A glutamine on a helix of the DUF3349 domain-containing protein from Nostocales lay at the heart of this site, a polar side chain among largely hydrophobic neighbours. The binder was an antibody Fv. All structures and outcomes here were computed from modelled interfaces, not measured.

Target: MTTEGTPVNIPQTALAALVDVFVQKGHPPQYAEAMATSIIFQTDLDLRNAQIANLLGWLKQEHNDIYPSALDVVGKTSEEFERRVQEG

Starting binder: VH: EVQLVESGAEVKKPGSSVKVSCKASGDIFSAFTTSWVRQAPGQGLEWMGGITLLIGLINYAQKFQGRVTITADESTSTAYMELSSLRSEDTAVYYCARDFYPPPPSSGYGYGMDVWGQGTTVTVSS VL: QSALTQPASVSGSLGQSVTISCTGSSSDDGIYLGFSWYQQHPGKAPNLMIYDTNRASGVSNRFSGSKSGNTASLTISGLQAEDEADYYCSSKLLNNQSVFGGGTKLTVL

Folding the sequences together gives this model.
Amino acid sequence: MTTEGTPVNIPQTALAALVDVFVQKGHPPQYAEAMATSIIFQTDLDLRNAQIANLLGWLKQEHNDIYPSALDVVGKTSEEFERRVQEG
Amino acid sequence: EVQLVESGAEVKKPGSSVKVSCKASGDIFSAFTTSWVRQAPGQGLEWMGGITLLIGLINYAQKFQGRVTITADESTSTAYMELSSLRSEDTAVYYCARDFYPPPPSSGYGYGMDVWGQGTTVTVSS
Amino acid sequence: QSALTQPASVSGSLGQSVTISCTGSSSDDGIYLGFSWYQQHPGKAPNLMIYDTNRASGVSNRFSGSKSGNTASLTISGLQAEDEADYYCSSKLLNNQSVFGGGTKLTVL
């Protein structure tokens, strides 16, 4: 069973562009792909974390009664994510 | 092979502003976070903020919010940090640093400032 | 107002091992996303030694990093005179703030 082509989305387009720039600067393709992948992954995480931090800030100010529970959930979720990434 | 070269030392009077530049070479400037870190004489390292130009993300340390402005110019691969309303306590060495997420096989998670500028000494005196 | 606590100084004899701790506040609202370690000799820029638990490129295997909960540790084995320096831990918080510990002066006896 073959998979039909998946429509290119913005993250995949950005990845290809970054790989091309690293290759044009003389890096081996395997390194270029690894580096570009890491940059896109890190950037996506930074944006997502900033959004969660804004939500937590709002909860602290407007719903302080549930803020400690929300903080605990976010903390445990972050620890679980780190553990899964490190296990690989 | 990535290098960060900062602008030269500055002597400033209290109440003025300073703008330090940080020119990157050797890699994709806009995709990495350029962070600014200062160190007063005999003191520790203090993060001031950073910019990731590709996504328009700028973060400032709360201590410097309102006094620091960080910008970047893709065409010259240069980041800038401007600190206003200078006081004698702002006398320090100002570093720029590249902060990036290393690629596999390091598991793809972690943060580190792996390339540093040589530092710019800013002296604020009457 | 460092959110990361390090001892002000540690010491060890040539050939021994030392461990430097770095602890984030459990009562702080911060969520620490990982830790890194920097070595700084006098008059020089900091140098990345450890990111999370991995050694940076070119760093001797005498340096190792570990973490448990909100505490990261840097262990230096086989101490050499050149290891005498200031050591800083750093972490990135969920809100993309970065913080440094106060620094630890390592003296090699």
């Amino acid at each position: 069973m073959t998979t039909e082509g998946t429509p290119v989305n913005i993250p995949q387009t950005a990845l290809a562009a970054l790989v091309d720039v690293f290759v044009q600067k003389g890096h081996p393709p395997q390194y270029a792909e690894a580096m570009a992948t890491s940059i896109i992954f890190q950037t996506d995480l930074d944006l997502r974390n900033a959004q969660i931090a804004n939500l937590l800030g709002w909860l602290k100010q407007e719903h302080n009664d549930i803020y400690p529970s929300a903080l605990d959930v976010v903390g445990k979720t972050s620890e679980e994510f780190e553990r899964r990434v490190q296990e690989g | 092979e990535v290098q960060l070269v900062e602008s030269g030392a500055e002597v400033k009077k209290p109440g003025s502003s300073v703008k330090v530049s940080c020119k990157a070479s050797g890699d994709i400037f806009s995709a990495f976070t350029t962070s600014w870190v200062r160190q007063a004489p005999g003191q520790g390292l203090e993060w001031m903020g950073g910019i990731t130009l590709l996504i328009g993300l700028i973060n400032y340390a709360q201590k410097f919010q309102g006094r620091v402005t960080i910008t970047a110019d893709e065409s010259t691969s240069t980041a800038y940090m401007e600190l206003s309303s200078l006081r004698s306590e702002d006398t320090a060495v100002y570093y720029c640093a590249r902060d990036f997420y290393p690629p596999p096989p390091s598991s793809g998670y972690g943060y580190g400032m792996d390339v540093w500028g040589q530092g710019t000494t800013v002296t604020v005196s009457s | 107002q460092s959110a990361l606590t390090q001892p002000a100084s540690v010491s060890g004899s040539l050939g021994q091992s030392v461990t430097i701790s770095c602890t984030g506040s459990s009562s702080d609202d911060g969520i620490y996303l990982g830790f890194s370690w920097y070595q700084q000799h006098p008059g020089k820029a900091p140098n990345l030694m450890i990111y999370d638990t991995n050694r940076a490129s070119g760093v001797s295997n005498r340096f190792s990093g570990s973490k448990s909960g909100n505490t990261a540790s840097l262990t230096i084995s086989g101490l050499q005179a050149e290891d005498e320096a200031d050591y800083y831990c750093s972490s990135k918080l969920l809100n993309n703030q970065s913080v440094f510990g106060g620094g630890t002066k390592l003296t090699v006896l």

Binder residues carry H: or L: for the heavy or light chain, numbered sequentially along each, and target residues have no prefix. Initially, H:Y111 hydrogen-bonded to that glutamine, Q42, and to D46. CDR-H1 covered F22, M35 and I39, while L:I31 rested against L71 and V74.

## Variant 1

The H:P103S and L:L94V variant was predicted to lose affinity. H:P103 in CDR-H3 had contacted A34 and M35, and L:L94 in CDR-L3 had met N49, I52 and A53. Both substitutions removed nonpolar surface, but the variant could not be placed reliably, leaving the cause uncertain.

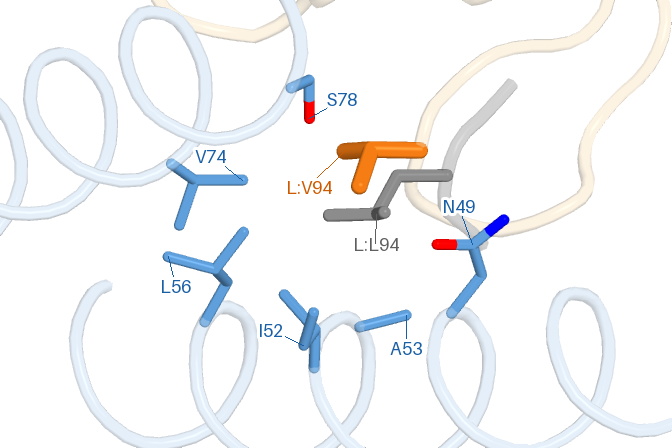
L:L94V is shown near N49, I52 and A53, with the old side chain gray, the new one orange and target residues blue. Throughout, dashed lines are the polar contacts of just the one model drawn; the text follows the consensus of the predictions, so the two can differ.

## Variant 2

With H:G56D and H:Y101M, predicted association was favored over the starting design, and both were kept. In CDR-H3, the tyrosine had only grazed Q42, whereas methionine lay against F41 and Q42 and made a backbone hydrogen bond to Q42. A flexible side chain may have fitted better, although H:G56D in CDR-H2, without lasting contacts, could also have contributed.

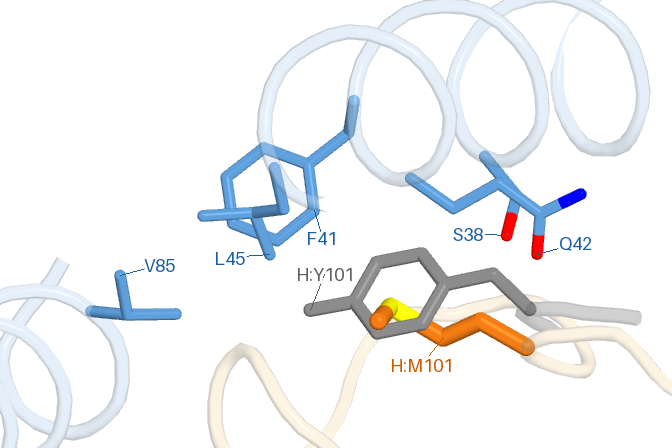
H:Y101M is shown beside F41 and Q42.

## Variant 3

The H:I28V and H:M101F changes seemed to hurt predicted binding and were dropped. H:V28 in CDR-H1 still met V21 and F22. H:F101 retained contact with Q42 but lost F41 and the backbone hydrogen bond, suggesting that the rigid ring fitted less easily in this pose.

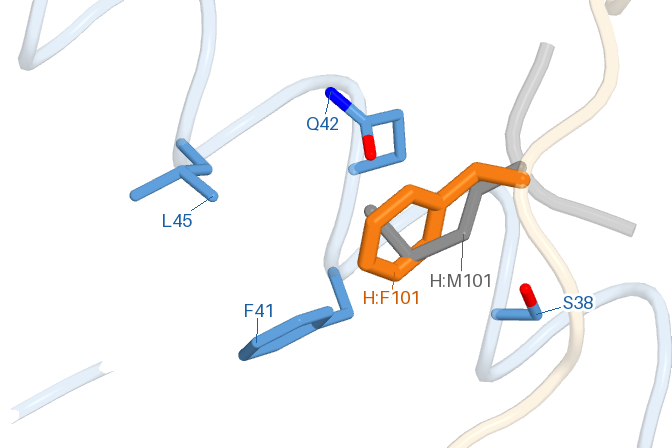
H:M101F is shown near S38, F41 and Q42.

## Variant 4

As a result of H:P103V and L:L94S, computed affinity decreased sharply, and neither was kept. No dependable pose emerged. A small, polar serine would plausibly be a poor replacement for leucine against I52, A53 and V74, but the proline beside A34 and M35 was gone too.

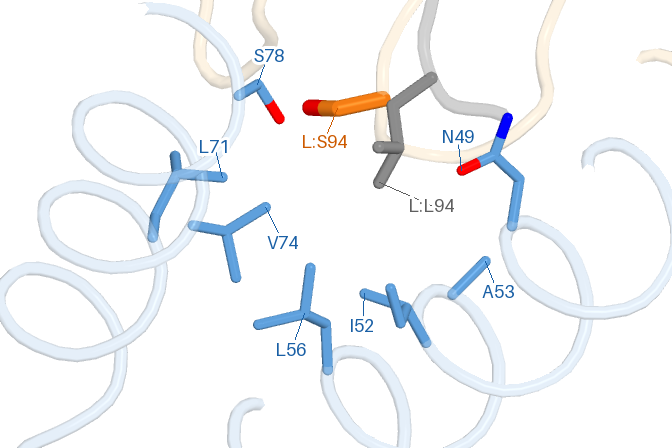
L:L94S is shown among I52, A53 and V74.

## Variant 5

H:I28V with H:G108V improved predicted affinity, giving the best design so far. The CDR-H3 glycine had scarcely reached the target, while valine contacted F41, F81, E82 and V85, probably filling space on this mostly hydrophobic patch. H:V28 preserved the V21 and F22 contacts. Meanwhile, the H:G110 backbone gained a hydrogen bond to Q42, and H:M101 lost its contacts.

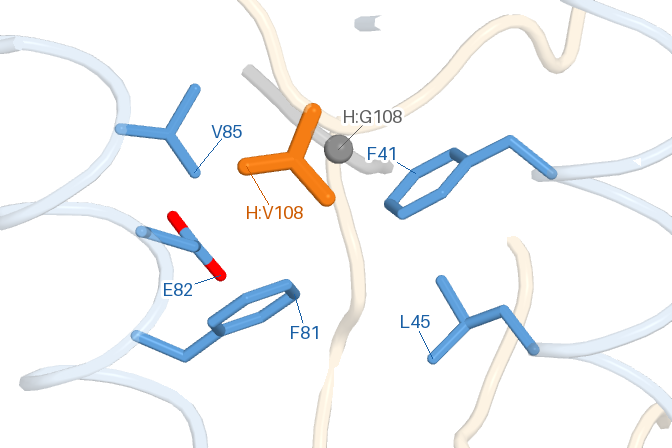
H:G108V is shown with F41, F81, E82 and V85.

## Variant 6

The H:Y111F and L:L94Y variant was predicted to lose much affinity and was discarded. Phenylalanine lacks the hydroxyl that likely linked H:Y111 to Q42 and D46, and tyrosine may have been too bulky beside I52 and A53. Without a trustworthy pose, both explanations remained tentative.

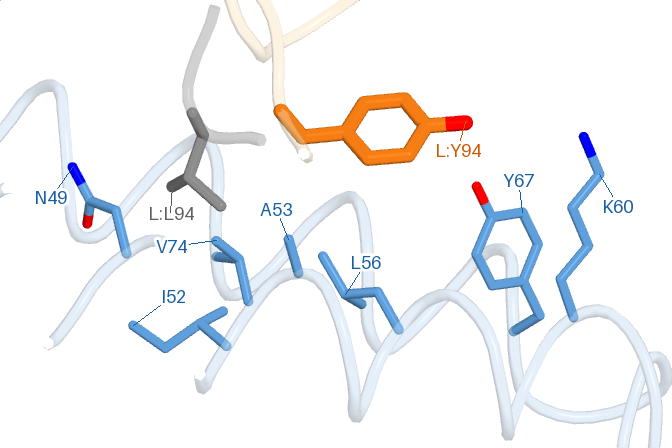
L:L94Y, laid onto the earlier design's pose, is shown near I52, A53 and L56.

## Variant 7

For the binder carrying H:P103R and L:L94E, modelled association was strongly disfavored, and both were rejected. H:P103 had by now only brushed S38, but L:L94 still lay against N49, I52 and A53. Burying a charge there could be costly, though the new arrangement was unresolved.

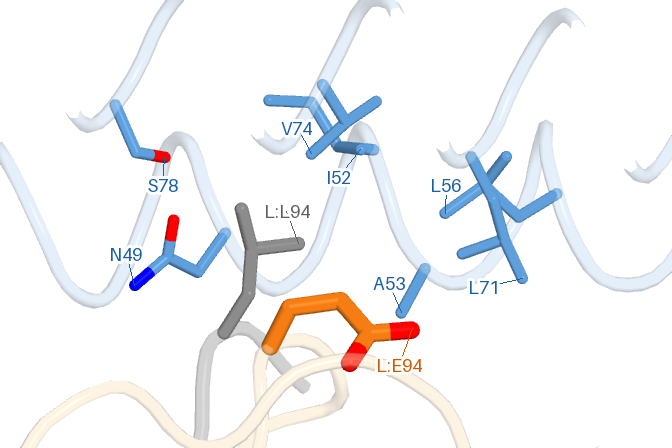
L:L94E is shown near I52, A53 and V74.

## Variant 8

The H:L57I and L:N96E changes appeared to hurt predicted binding badly and were dropped. L:N96 had hydrogen-bonded to the D46 backbone. Glutamate instead touched A50 and brought its negative charge close to D46, suggesting repulsion. In CDR-H2, H:L57I traded contact with D46 for L47.

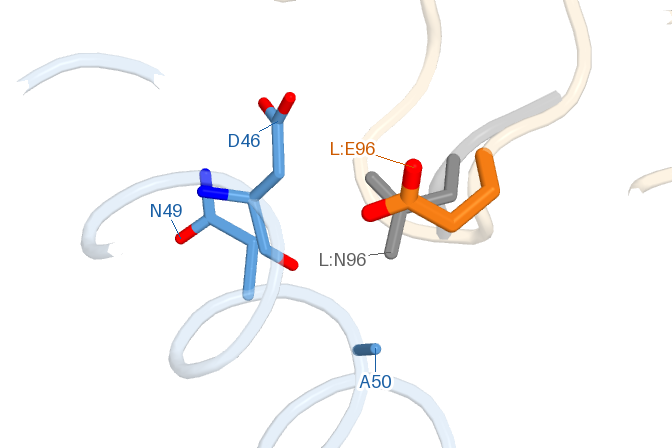
L:N96E is shown beside D46, N49 and A50.

## Variant 9

Following H:S106Y and L:L33S, expected affinity fell steeply, so neither was retained. H:S106 had lightly touched V85 and Q86, and L:L33 had skimmed N49, but neither replacement held a contact. The damage may have been indirect, since the hydrogen bond from H:G110 to Q42 also disappeared.

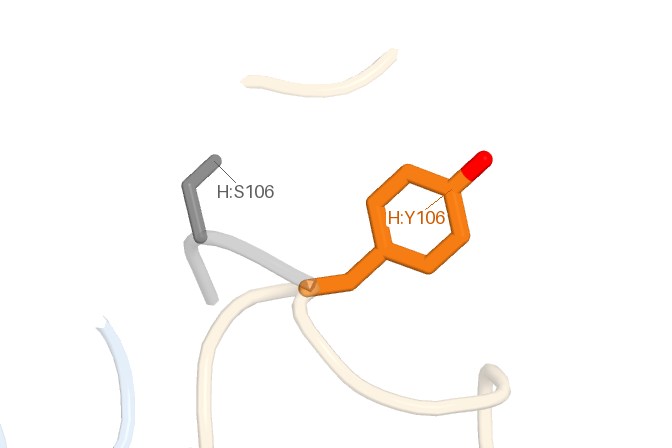
H:S106Y is shown with the old binder laid onto the new pose and no target residue close enough to draw.

## Variant 10

H:P103G with H:V108Y greatly weakened predicted affinity, and both were set aside. The tyrosine met S38 instead of valine's patch around F81 and V85, perhaps because it was too large. H:G103 made no stable contact and may have loosened the loop, while H:G110 lost its bond to Q42.

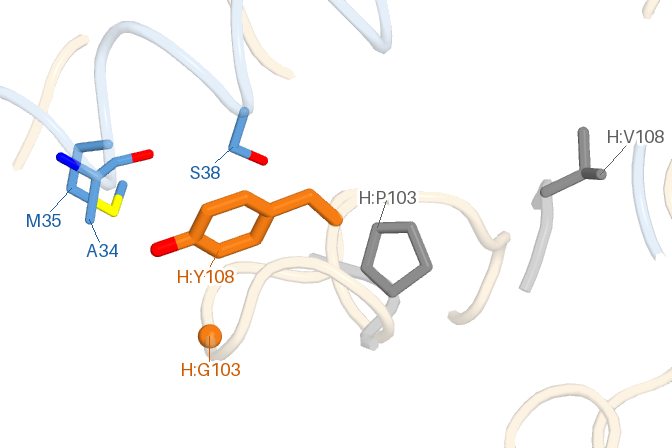
H:V108Y and H:P103G are shown with A34, M35 and S38, the old binder laid onto the new pose.

## Variant 11

The H:L57I and H:S106N variant lost predicted affinity and was not kept. H:L57I again exchanged D46 for L47, and H:N106 gave up serine's faint contacts. H:F100 also withdrew from I39 and Q42, which possibly outweighed a salt bridge gained between L:K92 and D46.

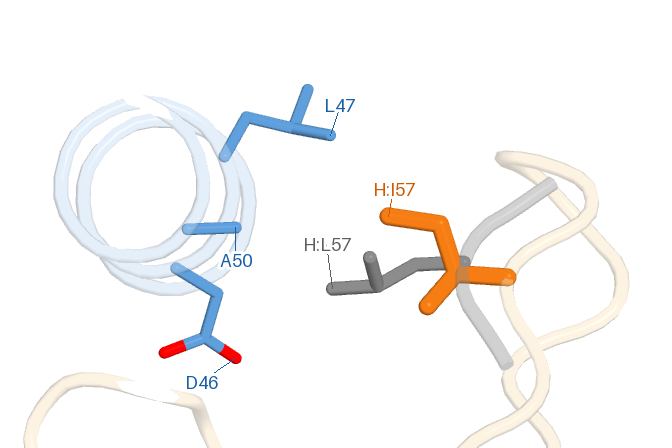
H:L57I is shown beside D46 and L47.

## Variant 12

For the binder carrying L:G30L and L:N95D, computed association was favored over the best design so far, and both were carried forward. Neither residue at the CDR-L1 position engaged the target steadily, and L:D95 only grazed A53, as asparagine had. Neighbouring L:N96 added contact with D46, but the contacts did not clearly explain the gain.

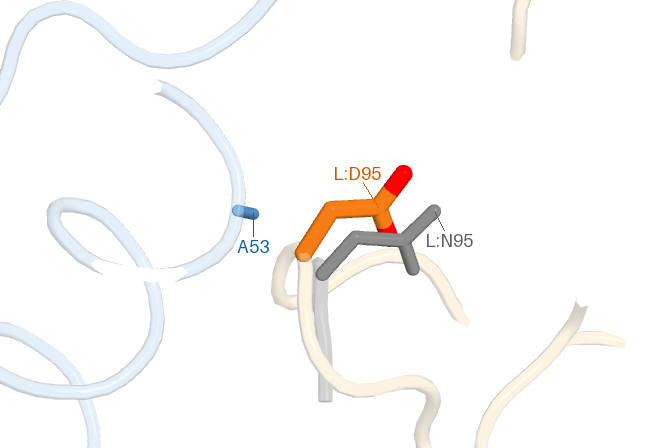
L:N95D is shown next to A53.

## Variant 13

The H:M101F and H:P104D changes seemed to hurt modelled binding severely and were rejected. Neither original residue had a lasting contact, nor did H:D104. H:F101 reached F41 and Q42 and formed backbone hydrogen bonds to S38 and Q42. However, H:F100 and H:G110 lost their hold on Q42, so the loop may have rearranged at a net cost.

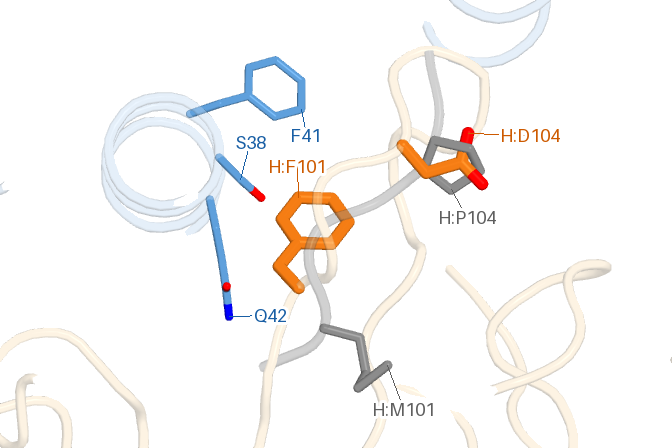
H:M101F and H:P104D are shown with S38, F41 and Q42.

## Variant 14

As a result of H:M101F and H:G110A, predicted affinity decreased, and neither was kept. Phenylalanine gained contact with F41 and Q42, but alanine lost glycine's backbone hydrogen bond to Q42. That bond may require a conformation or close approach that a methyl group hinders.

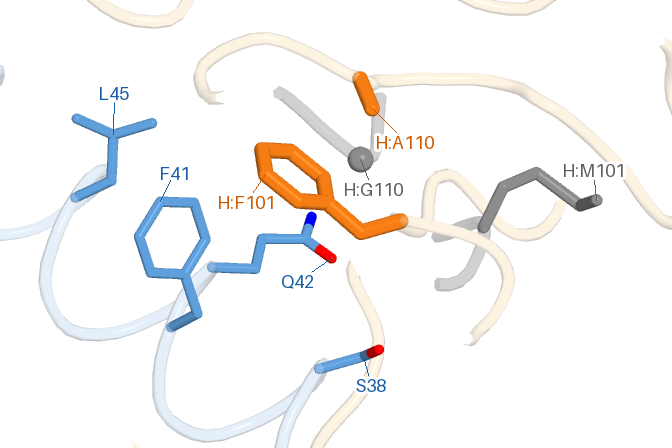
H:M101F and H:G110A are shown near F41, Q42 and L45.

## Variant 15

H:M101F with H:Y111H weakened computed affinity, and the pair was dropped. Although H:F101 touched Q42, histidine made neither of tyrosine's hydrogen bonds to Q42 and D46, perhaps for lack of reach. H:F100 also lost contact with S38, I39 and Q42.

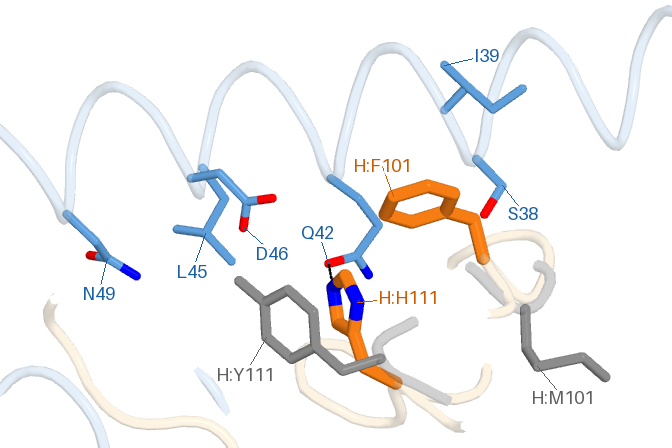
H:Y111H and H:M101F are shown with S38, Q42 and D46.

## Variant 16

The H:P104D and H:Y111H variant was predicted to lose affinity and was discarded. This time histidine kept the hydrogen bond to Q42 but still missed D46, consistent with a ring too short to bridge them. H:D104, like the proline, held no contact but might have altered the loop's shape.

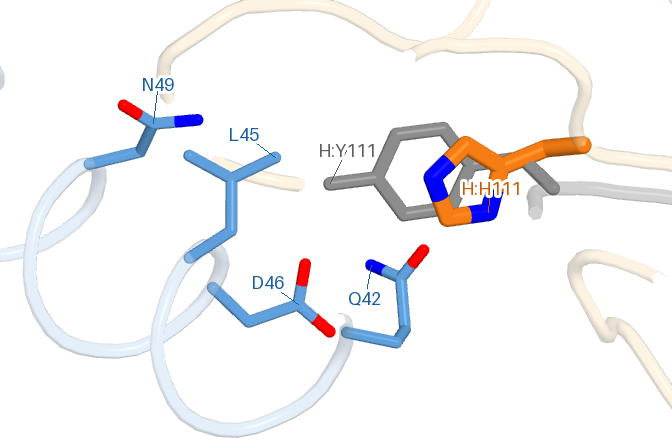
H:Y111H is shown beside Q42 and D46.

## Variant 17

With H:S107K and H:G110A, modelled association was disfavored relative to the best design so far, which stayed unchanged. Lysine merely swapped a glancing contact with V85 for one with Q86. Alanine again lost the backbone bond to Q42, and H:Y111 lost its own bond to that residue, suggesting that glycine supported both.

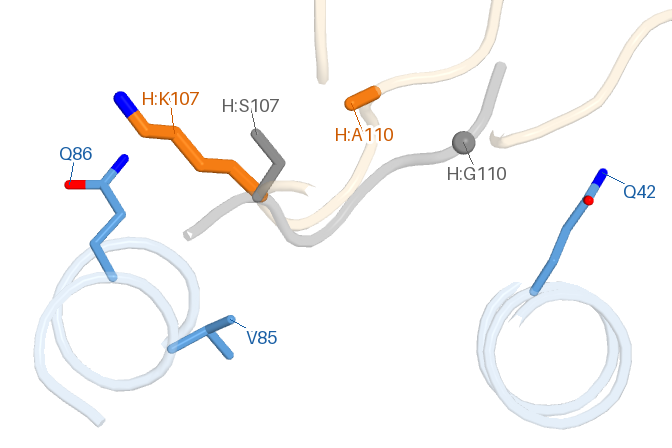
H:S107K and H:G110A are shown with Q42, V85 and Q86.

## What the predictions favored

The best design overall was variant 12: VH: EVQLVESGAEVKKPGSSVKVSCKASGDVFSAFTTSWVRQAPGQGLEWMGGITLLIDLINYAQKFQGRVTITADESTSTAYMELSSLRSEDTAVYYCARDFMPPPPSSVYGYGMDVWGQGTTVTVSS VL: QSALTQPASVSGSLGQSVTISCTGSSSDDLIYLGFSWYQQHPGKAPNLMIYDTNRASGVSNRFSGSKSGNTASLTISGLQAEDEADYYCSSKLLDNQSVFGGGTKLTVL

It carried H:I28V, H:G56D, H:Y101M, H:G108V, L:G30L and L:N95D. Its predicted binding was far better than the starting design's, with moderate confidence in the modelled interface.

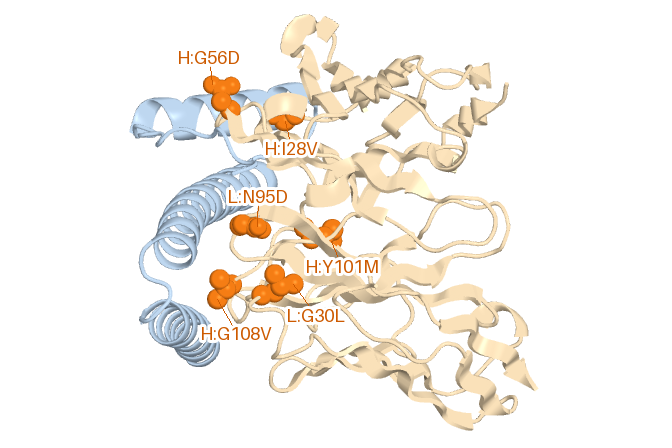
The final complex is shown with the target pale blue, the binder pale orange and side chains that differ from the start as orange spheres.

Because substitutions came in pairs, individual preferences remained inferences. At the polar centre, the predictions favored H:Y111 bridging Q42 and D46, glycine at H:110 offering its backbone to Q42, and neutral L:N96 bonding to the D46 backbone.

Around that centre, they favored hydrophobic side chains of fitting size: compact H:V108 against F81 and V85, L:L94 against A53 and V74, and aromatic H:F32 and H:F100 over M35 and I39. H:V28, H:I55, H:Y109 and L:I31 extended this surface, and L:K67 paired with E82.

They disfavored designs that replaced L:L94 or the prolines H:P103 and H:P104, put a negative charge beside D46, placed a large ring at H:108 or phenylalanine at H:101, or gave up the hydrogen bonds of H:G110 and H:Y111 for contacts elsewhere.